Interviewer: Let's open on the chemistry. What problem does this site pose for a binder?

Designer: The target is a metanogen output domain-containing protein from Bacteria, and the site is mostly helical. Oily and aromatic side chains lie beside acids, a histidine and other polar groups. A binder has to cover the oily part without stranding polar groups, its own or the target's, away from water with no partner.

Interviewer: Here are the two chains, each numbered sequentially from its first residue. The binder is a nanobody.

Target: MATEEKKKENLLEMLSYTVFGLAQGMWELFGDSSFATSTTIGDMMVARAEKAAGLEVQGETPDEILTEIVRLSVDELGLMEDGKAVFTGDHITIECDHCKGCTMCNGLQSHGVQPFYCSMFCMASSALREGTGHKNRFLSRKYDEGTKTCTIEIQTMQ

Starting binder: QVQLQESGGGLVQAGSSLRLACAATGSISSFDSMGWYRQAPGKQRGMVAIITGSGGTTYADSVKGRFTISRDNAKNTVYLQMNSLKPEDTATYYCHATNFKFKGIDIDEENYWGQGTQVTVSS

A model of the two together, with the target as the first chain:
Amino acid sequence: MATEEKKKENLLEMLSYTVFGLAQGMWELFGDSSFATSTTIGDMMVARAEKAAGLEVQGETPDEILTEIVRLSVDELGLMEDGKAVFTGDHITIECDHCKGCTMCNGLQSHGVQPFYCSMFCMASSALREGTGHKNRFLSRKYDEGTKTCTIEIQTMQ
Amino acid sequence: QVQLQESGGGLVQAGSSLRLACAATGSISSFDSMGWYRQAPGKQRGMVAIITGSGGTTYADSVKGRFTISRDNAKNTVYLQMNSLKPEDTATYYCHATNFKFKGIDIDEENYWGQGTQVTVSS
């Protein structure tokens, strides 16, 4: 009979396989259309994080909104050690330092699944849609193993 | 020990076809996915095609409609049928295979690469 600690570990692993399999299966069935779900995923994540932190994501401009998402991810959630959003025209670059979600994203990308479920992209997409009404298009995600940094590029749509 | 061996590369003229094969040998009976990557001189290695254990396929935009990936699970072999070849397809083609498992929320991946096979497409 497994110990209580081993049972928790086994359950967490089973949930991880479930998430991986759902993302992979979704991509195999829908391809790029899987990105239509990113805002819904983000809505659930932002709502849970706001409730846990007792805060609302605040801001009127994309700049302010994404700064708050990064702050929440670092200071309240511990999702990553540091981060920033950089804006150039209609392009947004989100830099994530030591993000806990990157091993899942890296694994899925190595299996050909684009990161429509990526935590930072999903939360950013949700918060930007809520605050500005604009849609966001995923452009790329790159990971640097040497620095443990992830760079996500997004295009803001009107 | 797992080894991936590519074959089927060569020098061909534009418009021709080639079929690459990658056979896996060693202590692993199956992979969660197998695929092909390519690298031209001075460029980064890029995905060409991936096939999962369930048969799902993903292709780079530059090869869609021209290349087809398939696998023979009984032989642990993946194939890349390359039709309507262009000079831009000139590259070293690498076989890739991966398995994974989770420890908690962390994924532990084993990645295997072949040594590469040259495909050269002359105009």

Designer: Everything we discuss is computed, not measured: the structures are models, and the outcomes come from how a model scores the interface. In the starting model, the third binding loop (CDR3) does most of the work. Binder Phe100 and Phe102 cover target Tyr17 and Phe20, with Ile105 on Leu12 and Ile107 on Phe20 and Thr103. From CDR2, Thr52 and Ser54 hydrogen-bond to target Glu28, while Ile50 sits against His111, as does Ser33 from CDR1.

Interviewer: Start with binder Asp106, in CDR3. Would Asp106Glu strengthen how the binder grips the target?

Designer: No, predicted binding stays roughly where it was, so the parent sequence is unchanged. Asp106 only brushes target Thr103, and Glu106 does the same. The change keeps the negative charge and adds a little length, which probably matters little where there is so little contact.

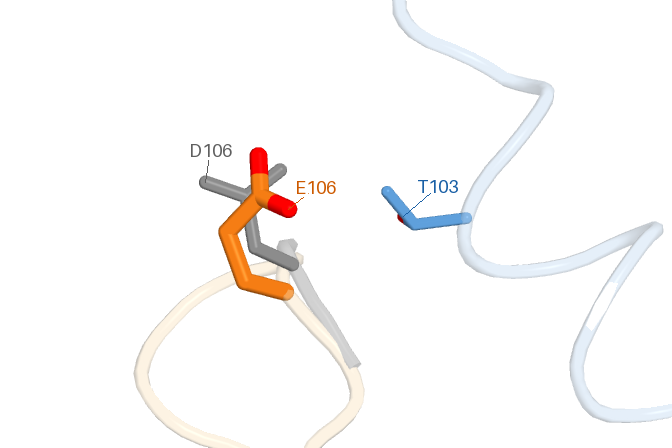
Asp106Glu near target Thr103, with the old side chain in gray, the new one in orange and the target in blue. Throughout, dashed lines are the polar contacts of just the one model drawn; the text counts only contacts that most of the models share.

Interviewer: Next, CDR2, where Ser54 faces target Glu28. What's Ser54Thr likely to do to binding?

Designer: Likely nothing, according to the model, and the parent sequence stays. Ser54 hydrogen-bonds to Glu28, and so does Thr54. Both side chains carry a hydroxyl, so the extra methyl group seems to neither help nor hurt.

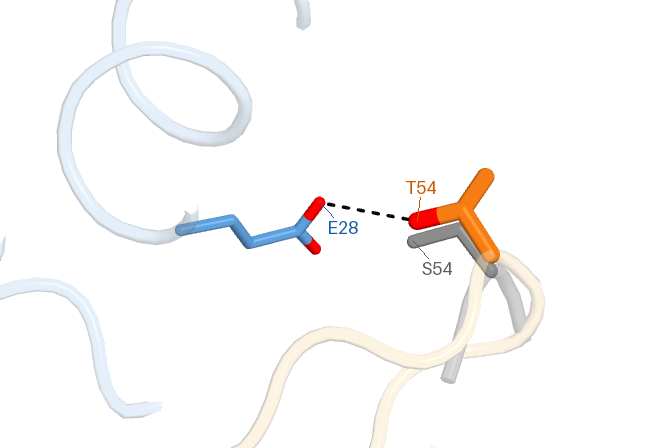
Ser54Thr beside target Glu28.

Interviewer: I'm working through a panel of mutants and would appreciate your view. Does Ile107Leu, late in CDR3, make the binder stick better to the target?

Designer: Yes, it is predicted to improve binding, and it becomes part of the parent sequence. Ile107 rests on target Phe20 and Thr103. Leu107 keeps both and also reaches Met104 and Gly107, while its backbone gains a hydrogen bond to Thr103. Leucine is no larger than isoleucine but is shaped differently, and that shape may suit this oily patch better.

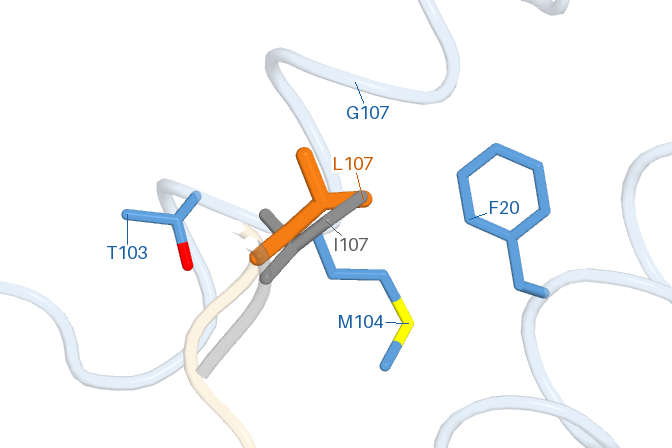
Ile107Leu with target Phe20, Thr103, Met104 and Gly107.

Interviewer: With Leu107 in place, turn to CDR1. Ser33 lies against target His111. Would Ser33Ala strengthen the grip?

Designer: Yes, the model expects stronger binding, and Ala33 joins the parent sequence. The listed contact is the same before and after: each residue packs against His111. Ser33 shows no hydrogen bond to the target, so the gain may come from no longer burying an unpaired hydroxyl.

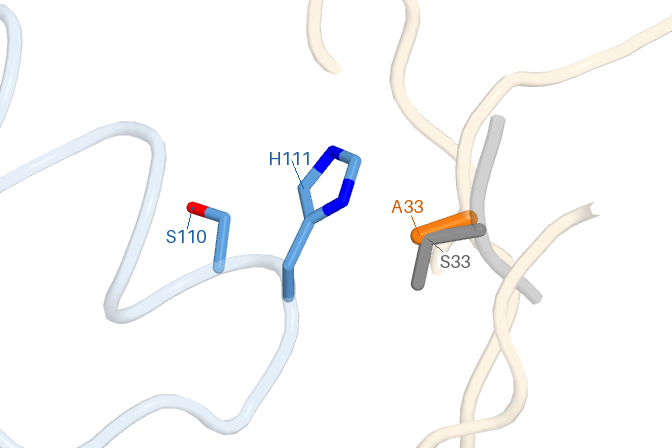
Ser33Ala near target Ser110 and His111.

Interviewer: Now a double mutant, Thr58Asn in CDR2 with Asp106Glu again in CDR3. What is the pair likely to do to binding?

Designer: Likely diminish it, by the prediction, so neither change is kept. In the current parent, the Thr58 side chain hydrogen-bonds to the backbone of target Gly112 and packs on that residue. Asn58 still packs there, but its hydrogen bond moves to the backbone of His111. Residue 106 remains at the edge, close to Lys100 and Thr103. Asp106Glu was neutral alone in the starting sequence, so suspicion falls on Thr58Asn, but the pair doesn't prove it.

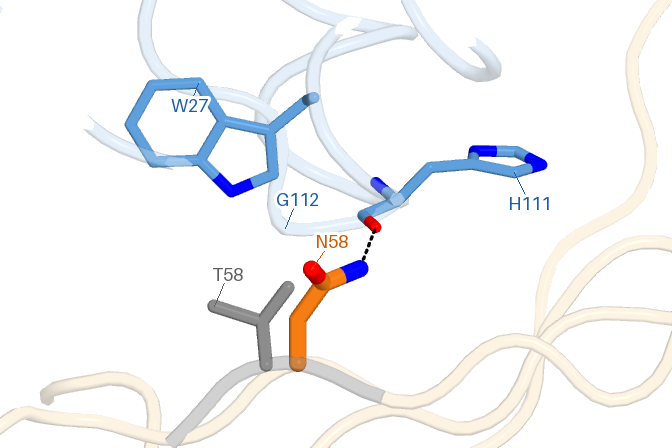
Thr58Asn with target Trp27, His111 and Gly112.

Interviewer: Thr52, also in CDR2, touches both target Glu28 and His111. Does Thr52Leu make the binder stick better?

Designer: No, it is predicted to make binding worse, and Thr52 stays. Thr52 hydrogen-bonds to Glu28 and packs on His111. Leu52 touches more of the target, adding Gln24, but cannot make that hydrogen bond. Nearby, Thr58 also loses its bond to the Gly112 backbone. The likely lesson is that oily contact against a charged, polar patch doesn't repay the lost polar pairing.

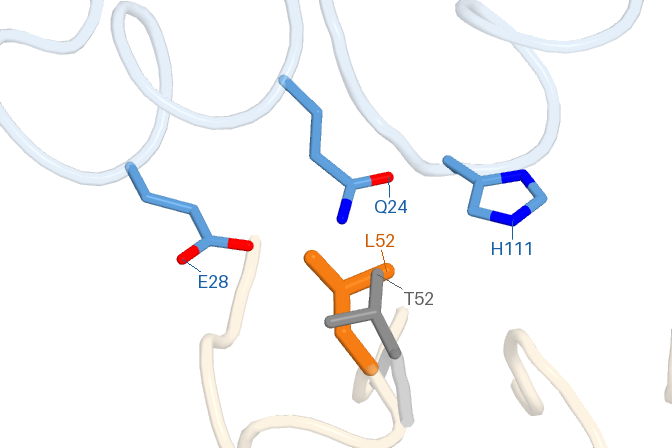
Thr52Leu with target Gln24, Glu28 and His111.

Interviewer: Lys101 sits in CDR3, between the two phenylalanines and near target Tyr17. Would Lys101Glu strengthen the grip?

Designer: No, computed binding stays about level, and the parent sequence keeps Lys101. Either side chain only grazes Tyr17. Even a full reversal of charge appears to count for little here, presumably because the side chain has no close partner on the target.

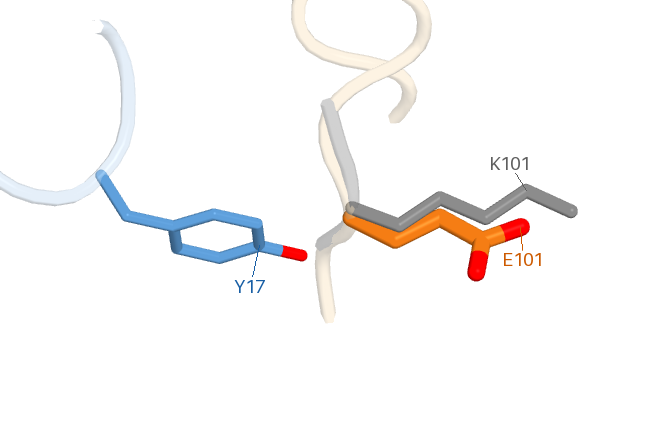
Lys101Glu beside target Tyr17.

Interviewer: Thr98 is at the start of CDR3, close to target Ser110 and His111. What's Thr98His likely to do?

Designer: Likely nothing overall, the model says, so Thr98 remains. That is despite a busy change in contacts. Thr98 has only a marginal touch, whereas His98 packs on Gly107, Ser110 and His111 and hydrogen-bonds to His111. Meanwhile Glu109 loses its hydrogen bond to Ser110, and Thr58 loses its bond to the Gly112 backbone. The new contacts may simply be offset by those losses.

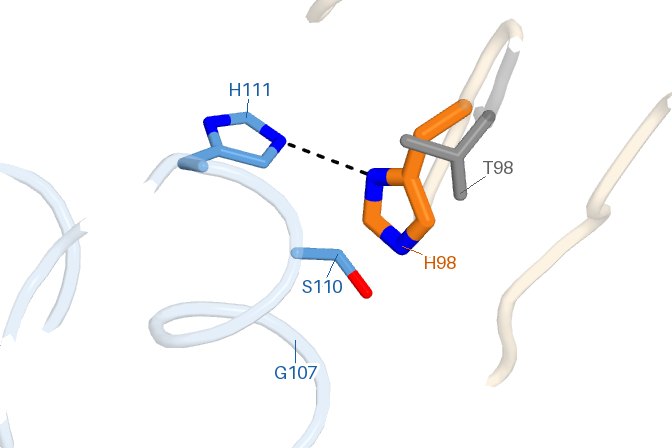
Thr98His with target Gly107, Ser110 and His111.

Interviewer: Further along CDR3, Ile105 covers target Leu12. Does Ile105Arg make the binder stick better?

Designer: No, it is predicted to make binding far worse, and the parent sequence stands. Ile105 packs on Leu12, while Arg105 gives that up for faint touches on Ser16 and Thr103. Leu107 also loses its packing on Phe20 and its backbone hydrogen bond to Thr103. A charged side chain is a poor match for an oily leucine, which is the probable root of the trouble.

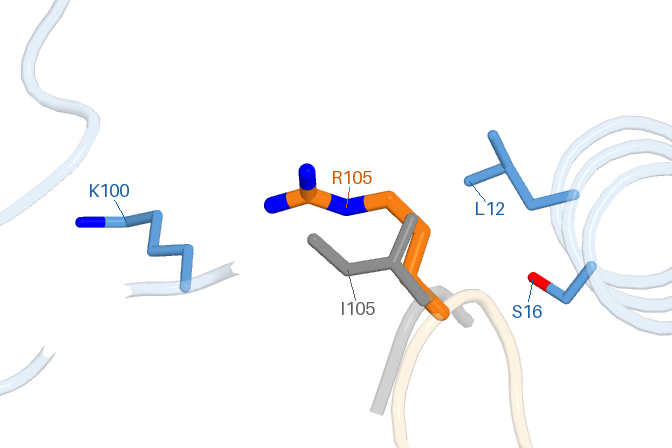
Ile105Arg near target Leu12, Ser16 and Lys100.

Interviewer: Ile50, in CDR2, packs on target His111 and Gly112. Would Ile50Leu strengthen the grip?

Designer: No, a much weaker grip is predicted, and Ile50 stays. Leu50 still meets His111 but loses Gly112. Thr52 comes off His111 and Thr58 drops its hydrogen bond to the Gly112 backbone, though Glu109 gains one to His111. The two side chains are equally oily and equal in size, so shape is the likely issue. Still, these contacts don't fully account for so large a drop.

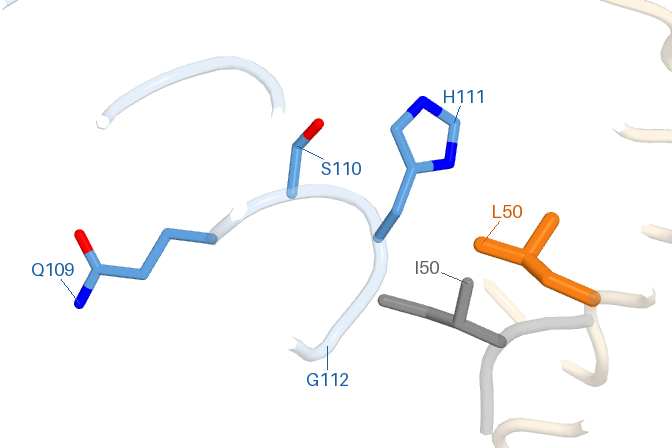
Ile50Leu with target Gln109, Ser110, His111 and Gly112.

Interviewer: Phe100 is one of the two CDR3 aromatics, resting on target Tyr17, Phe20 and His111. What's Phe100Tyr likely to do to binding?

Designer: Likely diminish it, on the model's reckoning, so Phe100 stays. Tyr100 keeps its packing on Phe20 but loses it on Tyr17 and His111, although its backbone now hydrogen-bonds to Tyr17. Elsewhere Tyr37 and Asp106 pick up hydrogen bonds, while Ala33 and Thr52 lose their contacts with His111 and Thr52 loses its bond to Glu28. The added hydroxyl probably sits badly in an oily spot, and the new polar contacts don't make up for it.

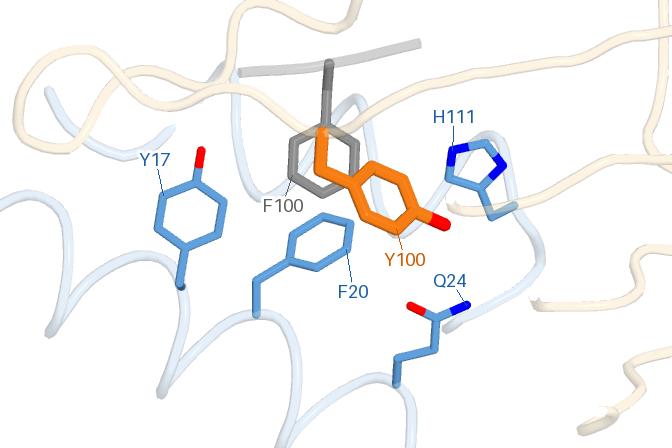
Phe100Tyr with target Tyr17, Phe20, Gln24 and His111.

Interviewer: And a more drastic version at the same position: does Phe100Asp make the binder stick better?

Designer: No, predicted binding gets worse, and the parent sequence is unchanged. Asp100 gains a hydrogen bond to His111 and still packs on it, but contact with Tyr17 and Phe20 is gone. A small, charged side chain can't cover those two aromatics, which likely outweighs the bond to histidine.

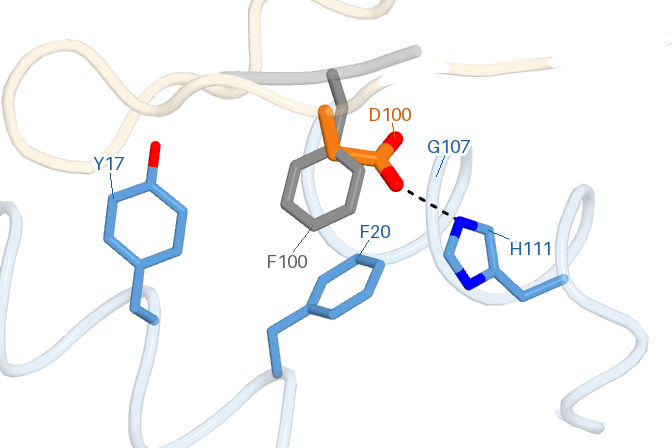
Phe100Asp with target Tyr17, Phe20, Gly107 and His111.

Interviewer: Another double mutant: Phe31Ile in CDR1 with Ile105Val in CDR3. Would the pair strengthen the grip?

Designer: No, the pair is predicted to weaken it, and neither change is carried forward. Residue 31 has no steady contact with the target in either form. Val105 still packs on Leu12, as Ile105 does, and Asp32 gains contact with His111. Valine is slightly smaller than isoleucine and may cover Leu12 less fully, but the contacts don't settle which change is to blame.

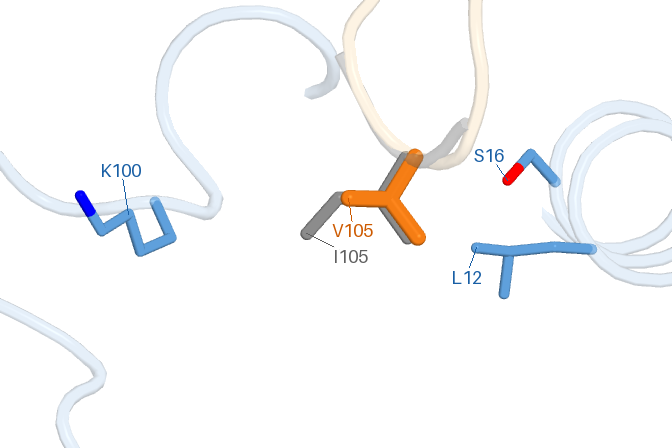
Ile105Val near target Leu12, Ser16 and Lys100.

Interviewer: Now Phe102, the other CDR3 aromatic. It packs on target Ser16, Tyr17, Phe20 and Met104, and its backbone hydrogen-bonds to Tyr17. What's Phe102Leu likely to do?

Designer: Likely diminish binding severely, in the model's view, so Phe102 stays. With Leu102, the model no longer settles on a trustworthy placement of the binder, so there are no new contacts worth reading. Leucine is oily but lacks the broad aromatic ring, and that loss of cover may be part of the reason.

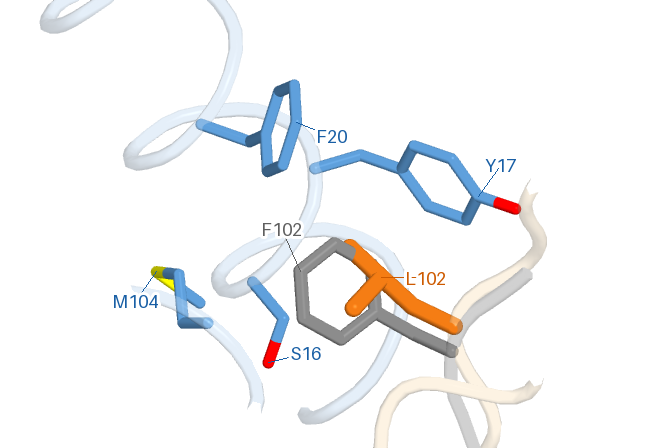
Phe102Leu with target Ser16, Tyr17, Phe20 and Met104.

Interviewer: Does Phe102Val, smaller still, make the binder stick better?

Designer: No, it too is predicted to make binding far worse, and the parent sequence holds. Once again the model cannot place the binder with confidence. Valine covers even less area than leucine, which fits the idea that this position needs bulk, though without a reliable pose that remains a guess.

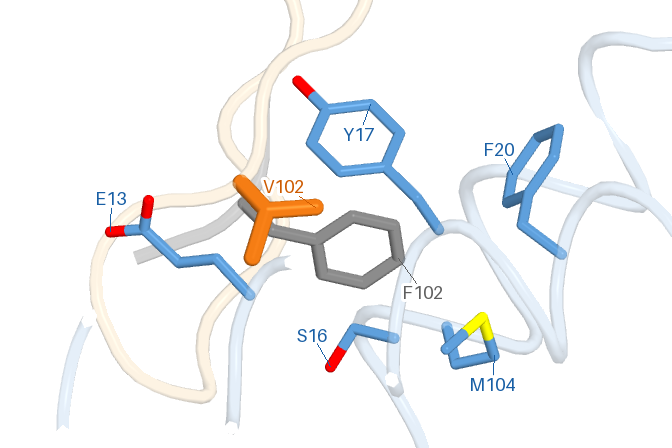
Phe102Val with target Glu13, Ser16, Tyr17, Phe20 and Met104.

Interviewer: One more at that position. Would Phe102Ile strengthen the grip?

Designer: No, but it isn't predicted to weaken it either: binding stays roughly level, and the parent sequence keeps Phe102. Ile102 still packs on Ser16, Tyr17 and Met104 and keeps the backbone hydrogen bond to Tyr17, losing only Phe20. So an aromatic ring isn't strictly required. Leucine is the same size as isoleucine yet fares far worse, so size can't be the whole story, and the contacts don't explain the difference.

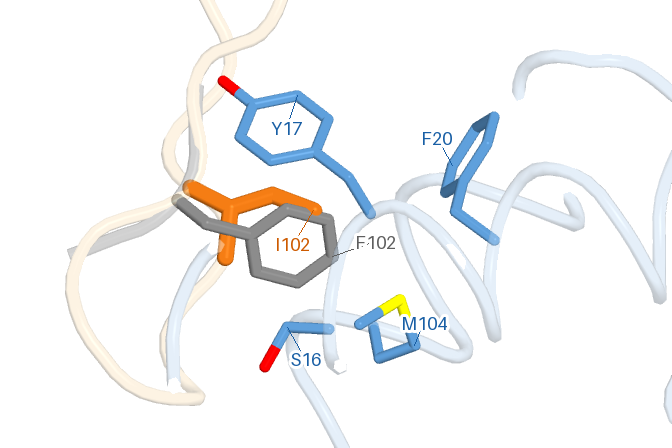
Phe102Ile with target Ser16, Tyr17, Phe20 and Met104.

Interviewer: Next, a pair from two loops: Asp32Ser in CDR1, near target His111, and Gly56Phe in CDR2, near Glu28. What are they likely to do to binding?

Designer: Likely enhance it, by the prediction, and both enter the parent sequence. Asp32 has only a slight touch on His111, while Ser32 packs on it and hydrogen-bonds to it. Gly56 has no side chain to offer, while Phe56 packs on Trp27 and Glu28. In exchange, Thr52 loses its hydrogen bond to Glu28 and Thr58 its bond to the Gly112 backbone. Aromatic cover over Trp27 is a plausible source of the gain, but the changes came together, so neither can claim it alone.

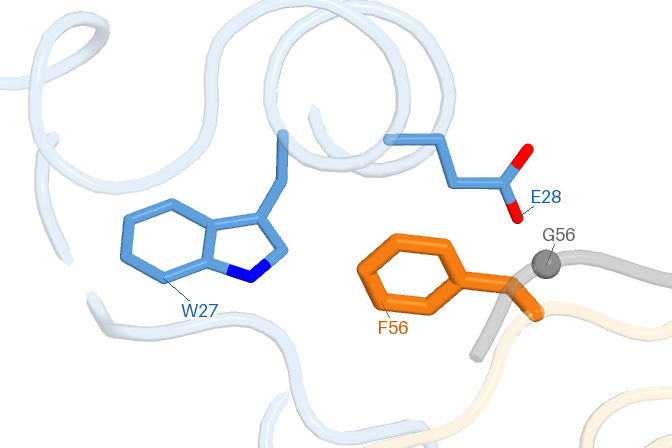
Gly56Phe with target Trp27 and Glu28.

Interviewer: From that new parent, consider Ser32Trp with Phe100Met. Does this pair make the binder stick better?

Designer: No, it is predicted to make binding far worse, and both changes are dropped. Trp32 loses Ser32's hydrogen bond and packing on His111 and finds no steady contact of its own. Met100 still reaches Phe20 and His111 and adds Gly107, but leaves Tyr17. Leu107 also loses Phe20 and its backbone bond to Thr103. Tryptophan may be too bulky for position 32, though the pair can't separate its effect from that of Met100.

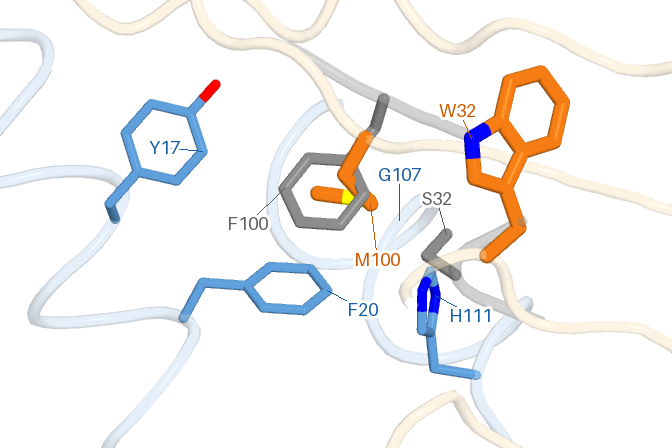
Ser32Trp and Phe100Met with target Tyr17, Phe20, Gly107 and His111.

Interviewer: So where does the parent sequence end up?

Designer: With Asp32Ser, Ser33Ala, Gly56Phe and Ile107Leu. It is the overall best, predicted to bind far better than the starting binder, and its modelled interface is confident. Whether it binds in reality is unknown.

Final binder: QVQLQESGGGLVQAGSSLRLACAATGSISSFSAMGWYRQAPGKQRGMVAIITGSGFTTYADSVKGRFTISRDNAKNTVYLQMNSLKPEDTATYYCHATNFKFKGIDLDEENYWGQGTQVTVSS

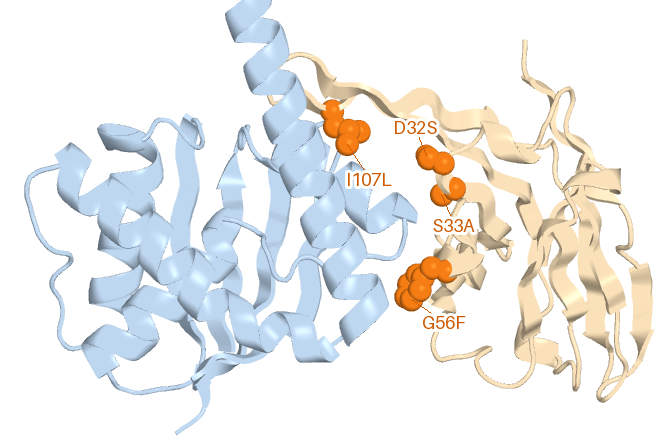
The whole final complex, with the target in pale blue, the binder in pale orange and the side chains that differ from the start as orange spheres.

Interviewer: What, then, does this target want from a binder?

Designer: The predictions favor an oily CDR3 centre. Position 100 does best as phenylalanine over Tyr17, Phe20 and His111; tyrosine and aspartate both score worse. Position 102 favors phenylalanine or isoleucine, and leucine and valine are best avoided. Position 105 needs an oily side chain on Leu12, never arginine, with isoleucine the safest choice since valine was only tried in a losing pair. Position 107 prefers leucine to isoleucine.

Around His111, small residues suit CDR1: alanine at 33 and, more tentatively, serine at 32. Isoleucine at 50 is clearly favored over leucine. Near Glu28, a hydroxyl at 54 works as serine or threonine, and threonine at 52 beats leucine, even though its bond to Glu28 is absent from the final model. Phenylalanine at 56 looks useful against Trp27, with the caution that it arrived alongside Ser32. Threonine at 58 is the safer choice over asparagine, again from a paired test.

Positions 98, 101 and 106 tolerate the changes tried and offer little leverage. Above all, the predictions advise against putting charge or an extra hydroxyl into the oily centre, and against judging a change by its new contacts without counting those lost elsewhere.